User: What is the target, and where does the binder sit?

Target: MALGRLVVDQQRQQVSWAGQVLPLTRLERDVLAALASPPLRVWTYQQLYERVWGADYLEDAAAVRSTVKRLRAKLRDANATVAVESARGVGYSLVDANSHGRH

Starting nanobody: QVQLQESGGGLVQAGGSLRLSCKASGITVSGYLMTWYRQAPGKERELVALILTNGRTYTVDSVKGRFTISRDNVQNTVYLEMNNLKPEDTAVYYCNAQDRRGILEYWGQGTQVTVSS

This is the structural model for those sequences.
């Protein structure tokens, strides 16, 4: 799965940007892989939590938010032009930051 | 069989208004996350607005104050009221439905909106 120069390799459990493997923890990789499957679509806090943490969502998005915060920092450090966009109170989507005009 | 049928698109002058409709069959719109996306030529699809099962709404900043999503549970229809339209709103608009877990997902065929300057 790819958006821009982002490549998700589920078999190797790796995500790369522009040919460089990103230094993601397991949770960060799994959140990014979920958002990329598919990109450009809203993923709710519940959907992300249940898919990545494998447990029932108890109406507390703190784990998802914390993981996304760290993921955003790592995408920024890699100069990635994809971004995790917030839908406040709802969830997240993976977007191409250049085509959406957001930074 | 689930179907989402968009309507209400067309050509409109800048500053004008349109109301898009998404009539659903095979699902009840109040039980699904209902979302409008749009895709302009040469651009990727983007979120416009959504309405949660509990009736709360979200709109993206670029259309906030101009677009309003709503739901009519009797007609099983979701609407996008678009006011003060701008040429950059020109796109095909798609209705999307997702169940709570995001496992079931349905798309409409899209309706074209063209805003002339």

Model: It is an OmpR/PhoB-type domain from a Micromonospora protein. The site covers the target's Leu40 to Thr44 loop, the following helix, and Ala87 to Val90. Numbering is sequential along each chain, not an antibody scheme. All structures and binding outcomes here are computed, not measured.

User: If binder Leu33 to Phe were made, would predicted binding suffer?

Model: Yes, severely. Leu33, in CDR1, grazes target Thr44, and with Phe no reliable pose emerges. The ring may be too bulky.

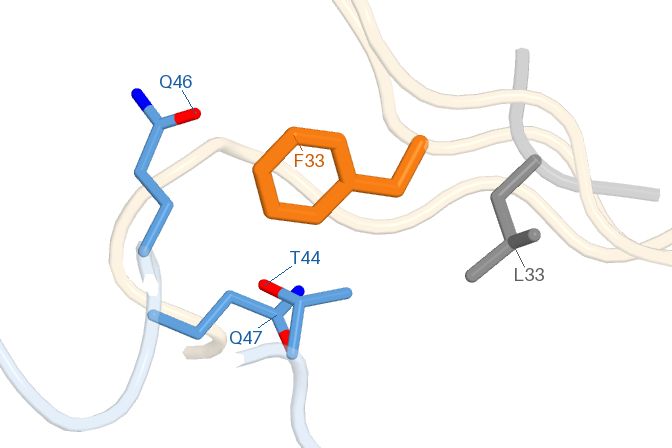
Leu33 to Phe near Thr44, with the old side chain gray, the new orange and target residues blue. Only one of the repeated predictions is pictured each time, with dashes for its possible hydrogen bonds; the discussion ignores those that don't recur across predictions.

User: Any benefit from Leu50 to Met plus Tyr58 to Ser?

Model: None; a large loss is predicted. These CDR2 residues cover target Val42, Val90, Ala87 and Arg88 in the baseline. The mutant's placement is uncertain, and either mutation could be responsible.

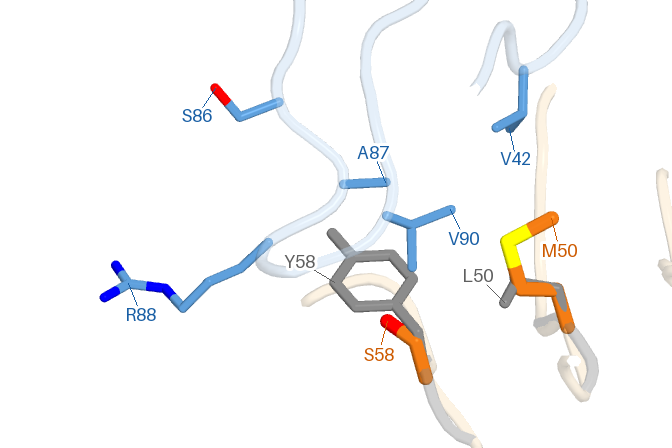
Leu50 to Met and Tyr58 to Ser, overlaid on the baseline pose, near Val42 and Arg88.

User: Are Leu52 to Ile and Tyr58 to Arg expected to increase affinity?

Model: No, a steep decrease is expected, with no dependable pose. Leu52 rests on target Val90, and Arg58 might be repelled by target Arg88.

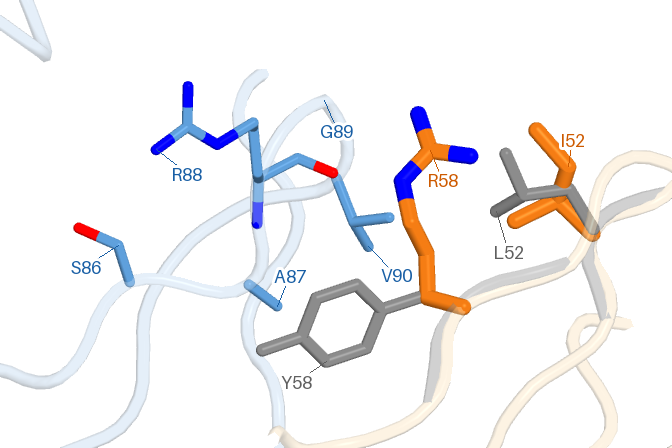
Leu52 to Ile and Tyr58 to Arg, overlaid on the baseline pose, near Arg88 and Val90.

User: With Tyr58 to Phe and Arg101 to Lys, is binding tightened or loosened?

Model: Neither, in the model, so the baseline stays. Phe58 keeps target Ala87 and trades Arg88 for Val90, suggesting the hydroxyl is dispensable. In CDR3, Lys101 turns a faint contact with target Glu50 into a salt bridge.

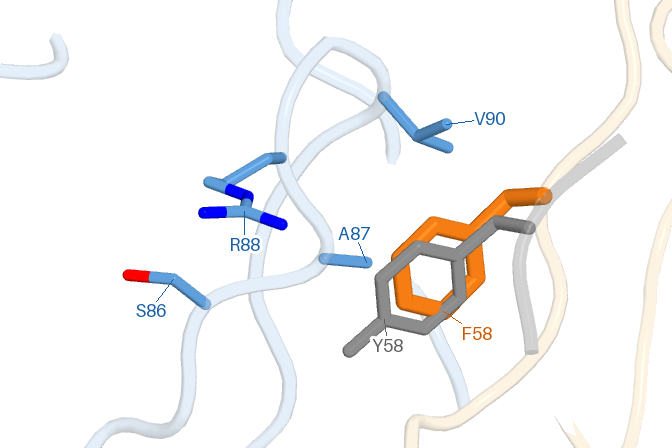
Tyr58 to Phe beside Ala87, Arg88 and Val90.

User: Summarise the consequence of Gly102 to Met.

Model: Unaltered predicted binding, so it is not kept. Met102 lies against target Trp43 and Gln47, but glycine's backbone hydrogen bond to target Arg41 goes, as do several contacts of binder Gln98. Gains and losses seem to cancel.

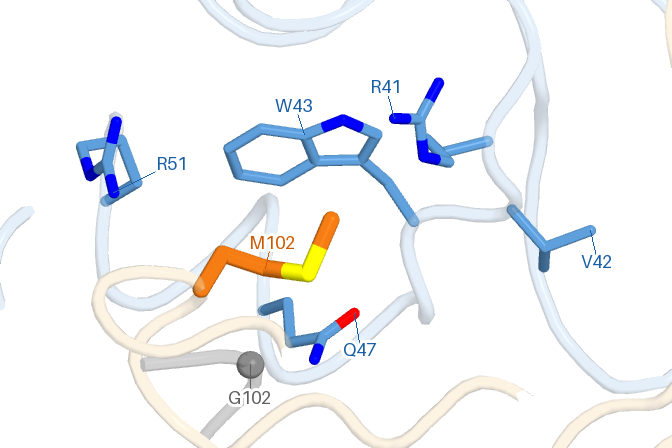
Gly102 to Met near Arg41, Trp43 and Gln47.

User: Would Leu33 to Ile, Leu50 to Met and Tyr58 to Gln hurt binding?

Model: Yes, badly, by prediction. Residues facing target Thr44, Val42 and Ala87 change together, and without a trustworthy pose none can be singled out.

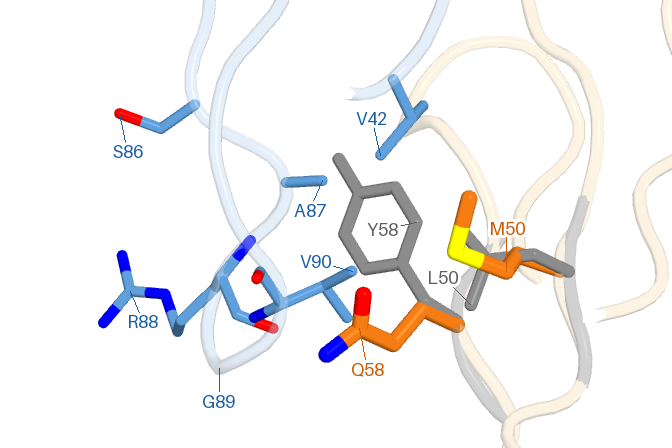
Leu50 to Met and Tyr58 to Gln, overlaid on the baseline pose, near Val42 and Ala87.

User: Any benefit from Leu52 to Val, Tyr58 to Phe and Arg100 to Ser?

Model: None; they are a predicted liability, and the pose is uncertain. Phe58 was tolerated earlier, so suspicion falls on shortening residues 52 and 100, which reach target Val90 and Gln46 in the baseline.

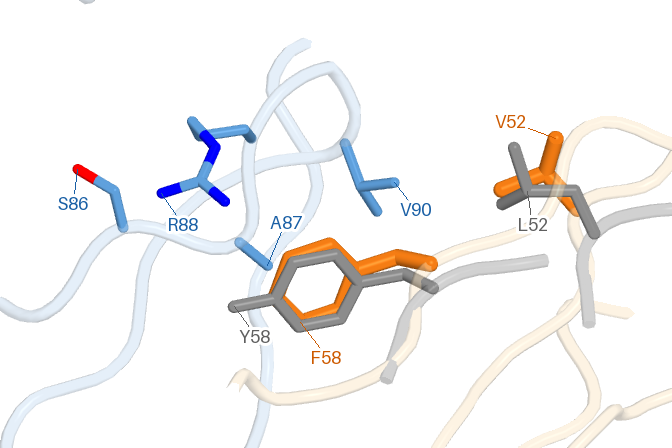
Leu52 to Val and Tyr58 to Phe near Ala87 and Val90.

User: Is Glu105 to Asp expected to increase affinity?

Model: Yes, an increase is expected, making this the baseline. Both acids form a salt bridge from CDR3 to target Arg41. Binder Gln98 loses a hydrogen bond to that arginine, while framework Arg45 gains one to the target's Leu40 backbone. The shorter acid may seat the nanobody better.

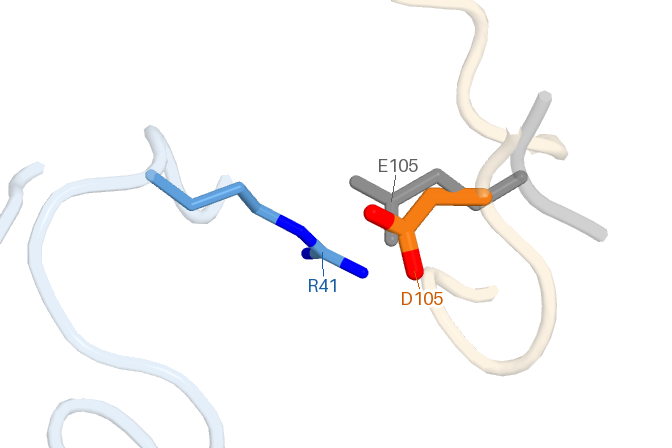
Glu105 to Asp beside Arg41.

User: Do Leu50 to Ile, Thr53 to Pro and Asn54 to Asp tighten or loosen binding?

Model: They tighten it, by prediction, and all join the baseline. Ile50 covers target Val42 and Val90 as Leu did, and positions 53 and 54 make no lasting contact before or after. Binder Tyr58 exchanges target Val90 for a hydrogen bond to the Ser86 backbone. CDR2 may be subtly reshaped, but no single mutation can take the credit.

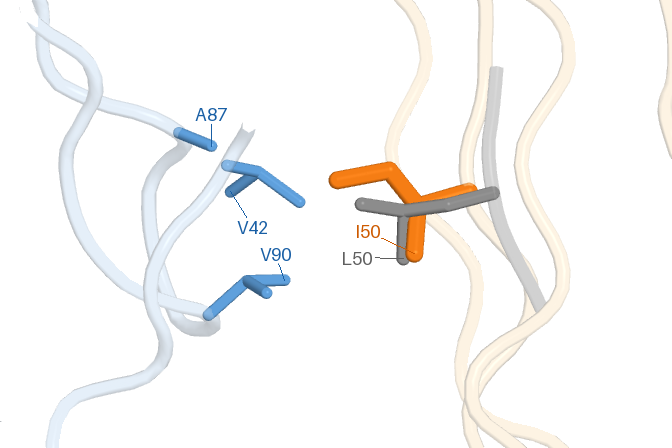
Leu50 to Ile beside Val42 and Val90.

User: Summarise Leu33 to Ala, Arg56 to Gln and Arg100 to Tyr.

Model: Greatly reduced predicted binding. Ala33 hardly reaches target Thr44, against which Leu33 now rests, and Gln56 lacks arginine's hydrogen bond to the target's Gly89 backbone. Tyr100 keeps target Gln46 and adds Glu50, apparently without compensating.

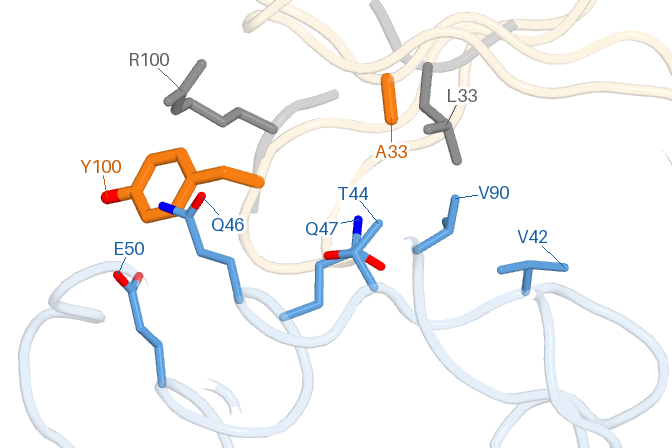
Leu33 to Ala and Arg100 to Tyr near Thr44, Gln46 and Glu50.

User: With Leu33 to Met, Tyr58 to Glu and Asp99 to Asn, would binding suffer?

Model: Yes, the model says so. Met33 adds target Val42, Asn99 keeps a backbone bond to target Gln47, and CDR3 gains salt bridges. Glu58, however, retains target Arg88 while losing Ser86 and Ala87, so the missing ring is a plausible cause.

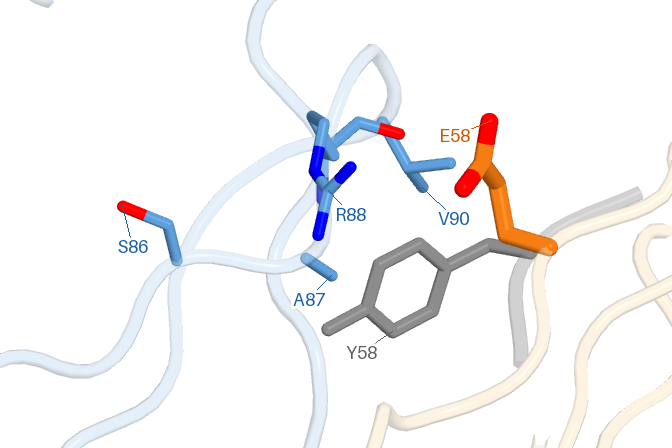
Tyr58 to Glu near Ser86, Ala87 and Arg88.

User: Any benefit from Asp99 to Ser and Arg101 to Tyr?

Model: No predicted benefit or harm, and the baseline stands. Position 99 still holds target Gln47 through its backbone, which needs no particular side chain, and Tyr101 is as peripheral as Arg.

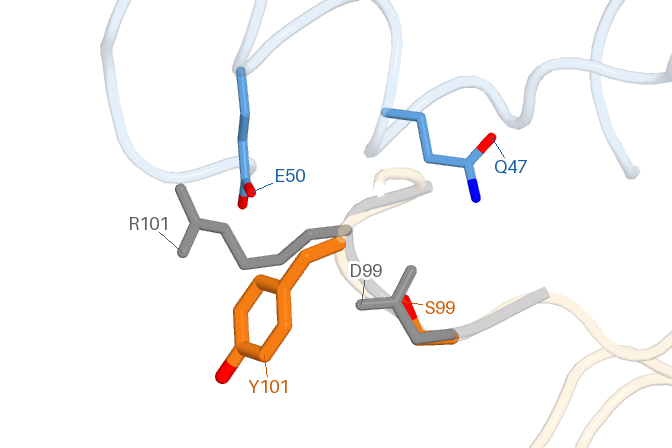
Asp99 to Ser and Arg101 to Tyr near Gln47 and Glu50.

User: Should Ile50 to Val, Arg56 to His and Gly102 to Leu raise affinity?

Model: No change is expected, so none is kept. Val50 loses target Val42 but holds Val90. Hydrogen bonds relocate on the target: position 56's from Gly89 to Arg88, and position 102's from Arg41 to Gln47.

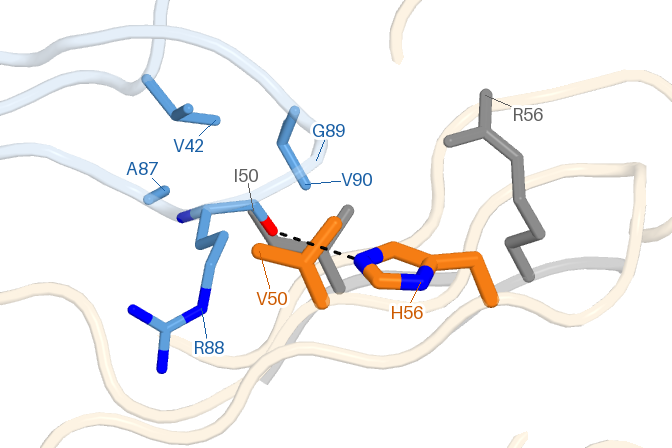
Ile50 to Val and Arg56 to His near Val42, Arg88 and Gly89.

User: With Tyr58 to Gln, Gln98 to Asn and Arg100 to Lys, is binding tightened or loosened?

Model: Much loosened, in the model. Gln98 hydrogen-bonds to target Arg41 and the Val42 backbone, whereas the shorter Asn bonds only to Gln47. Gln58 leaves target Ser86 to Arg88 for Val90, and Lys100 merely brushes target Gln46. Conservative swaps can still cost reach.

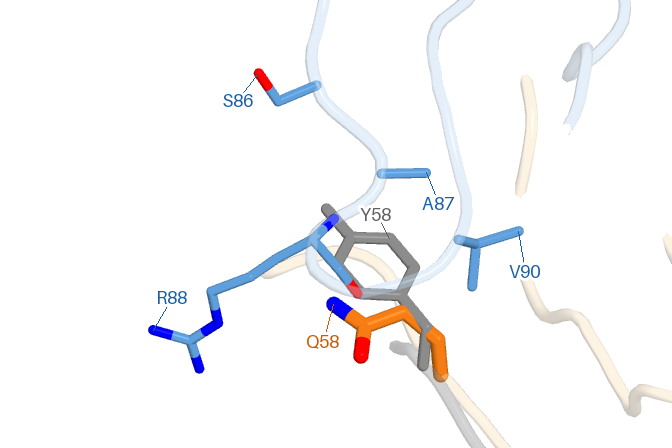
Tyr58 to Gln near Ser86, Ala87, Arg88 and Val90.

User: Summarise Leu52 to Ala, Arg56 to Ser and Asp105 to Asn.

Model: Sharply reduced predicted binding. Ala52 and Ser56 lose touch with target Val90 and Gly89, and neutral Asn105 cannot form the salt bridge to target Arg41. The lost charge probably matters, though it is not isolated.

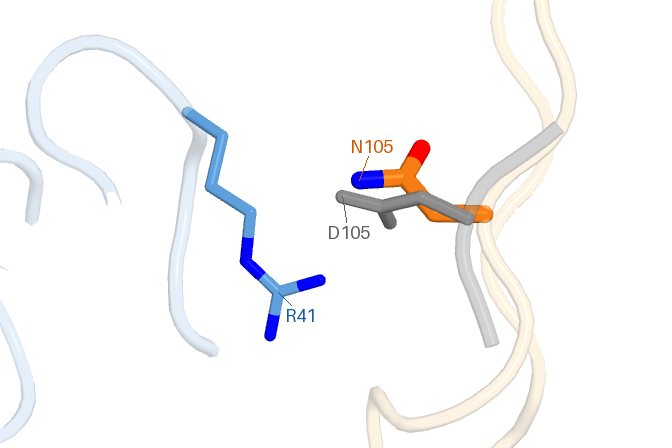
Asp105 to Asn beside Arg41.

User: Would Gly31 to Arg hurt binding?

Model: No, it is predicted to hold steady, and the baseline stays. Neither residue makes a stable target contact from this CDR1 position.

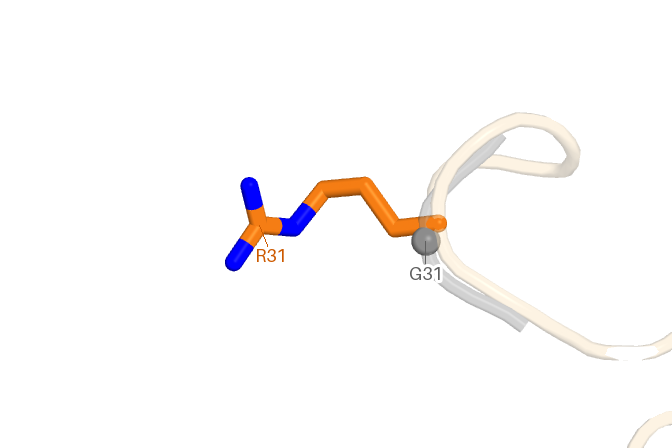
Gly31 to Arg, with no target residue close enough to draw.

User: Any benefit from Leu52 to Phe and Arg101 to Ser?

Model: Yes, a predicted benefit, and both enter the baseline. Phe52 presses on target Val90, which Leu52 by now only skims, while Ser101 stays peripheral. Binder Tyr58 trades target Ser86 for Val90, and binder Trp107 meets target Arg41. Fuller hydrophobic cover may explain the gain, though the mutations come together.

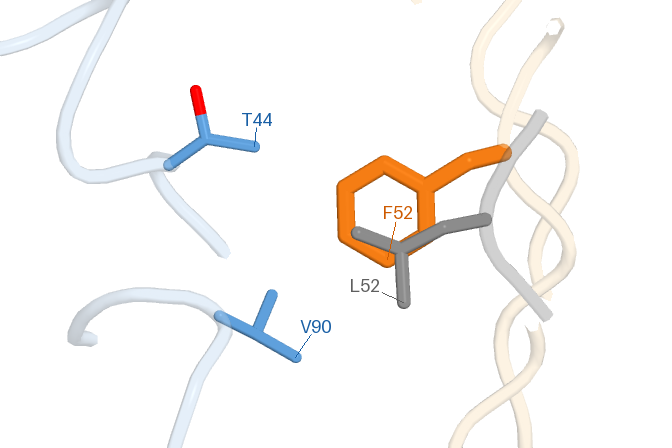
Leu52 to Phe near Thr44 and Val90.

User: Are Asp99 to Arg and Arg100 to Thr expected to increase affinity?

Model: No, a large decrease is expected. Arg99 keeps the backbone bond to target Gln47, but Thr100 gives up arginine's contacts with target Gln46 and its salt bridge to Glu50, bonding to Thr44 instead. Binder Leu33 and Gln98 also lose contacts.

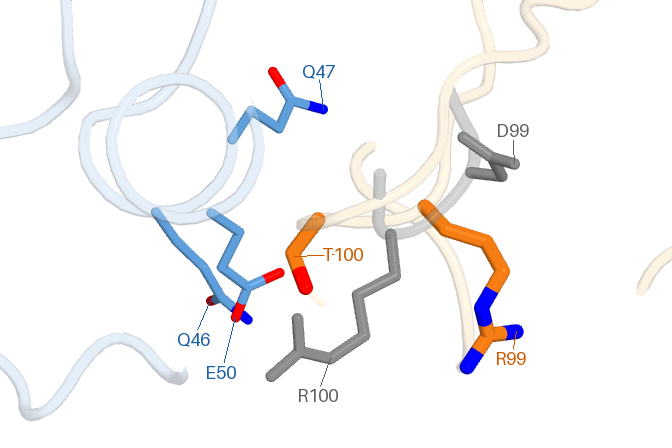
Asp99 to Arg and Arg100 to Thr near Gln46, Gln47 and Glu50.

User: Which design comes out best?

Model: The one combining Leu50 to Ile, Leu52 to Phe, Thr53 to Pro, Asn54 to Asp, Arg101 to Ser and Glu105 to Asp. It is predicted to bind far better than the start, with a confidently modelled interface.

Final sequence: QVQLQESGGGLVQAGGSLRLSCKASGITVSGYLMTWYRQAPGKERELVAIIFPDGRTYTVDSVKGRFTISRDNVQNTVYLEMNNLKPEDTAVYYCNAQDRSGILDYWGQGTQVTVSS

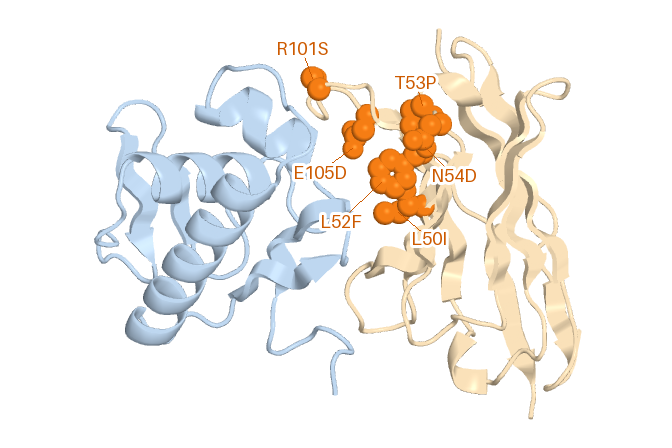
The final complex, target pale blue and binder pale orange, with mutated side chains as orange spheres.

User: What does this target want from a binder?

Model: The predictions favor surrounding target Arg41 with a short acid at binder position 105, plus Tyr37, Gln98 and Trp107. They favor hydrophobic cover for target Val42, Ala87 and Val90, supplied by Ile50, Phe52 and an aromatic ring at 58. Binder Leu33 suits target Thr44, and Arg100 suits target Gln46 and Glu50. Binder positions 31, 101 and 102 look tolerant.

They disfavor Phe at 33. With less certainty, because these mutations come in groups, they also disfavor shrinking 52 or 98, removing the ring at 58, replacing Arg100 and neutralizing 105.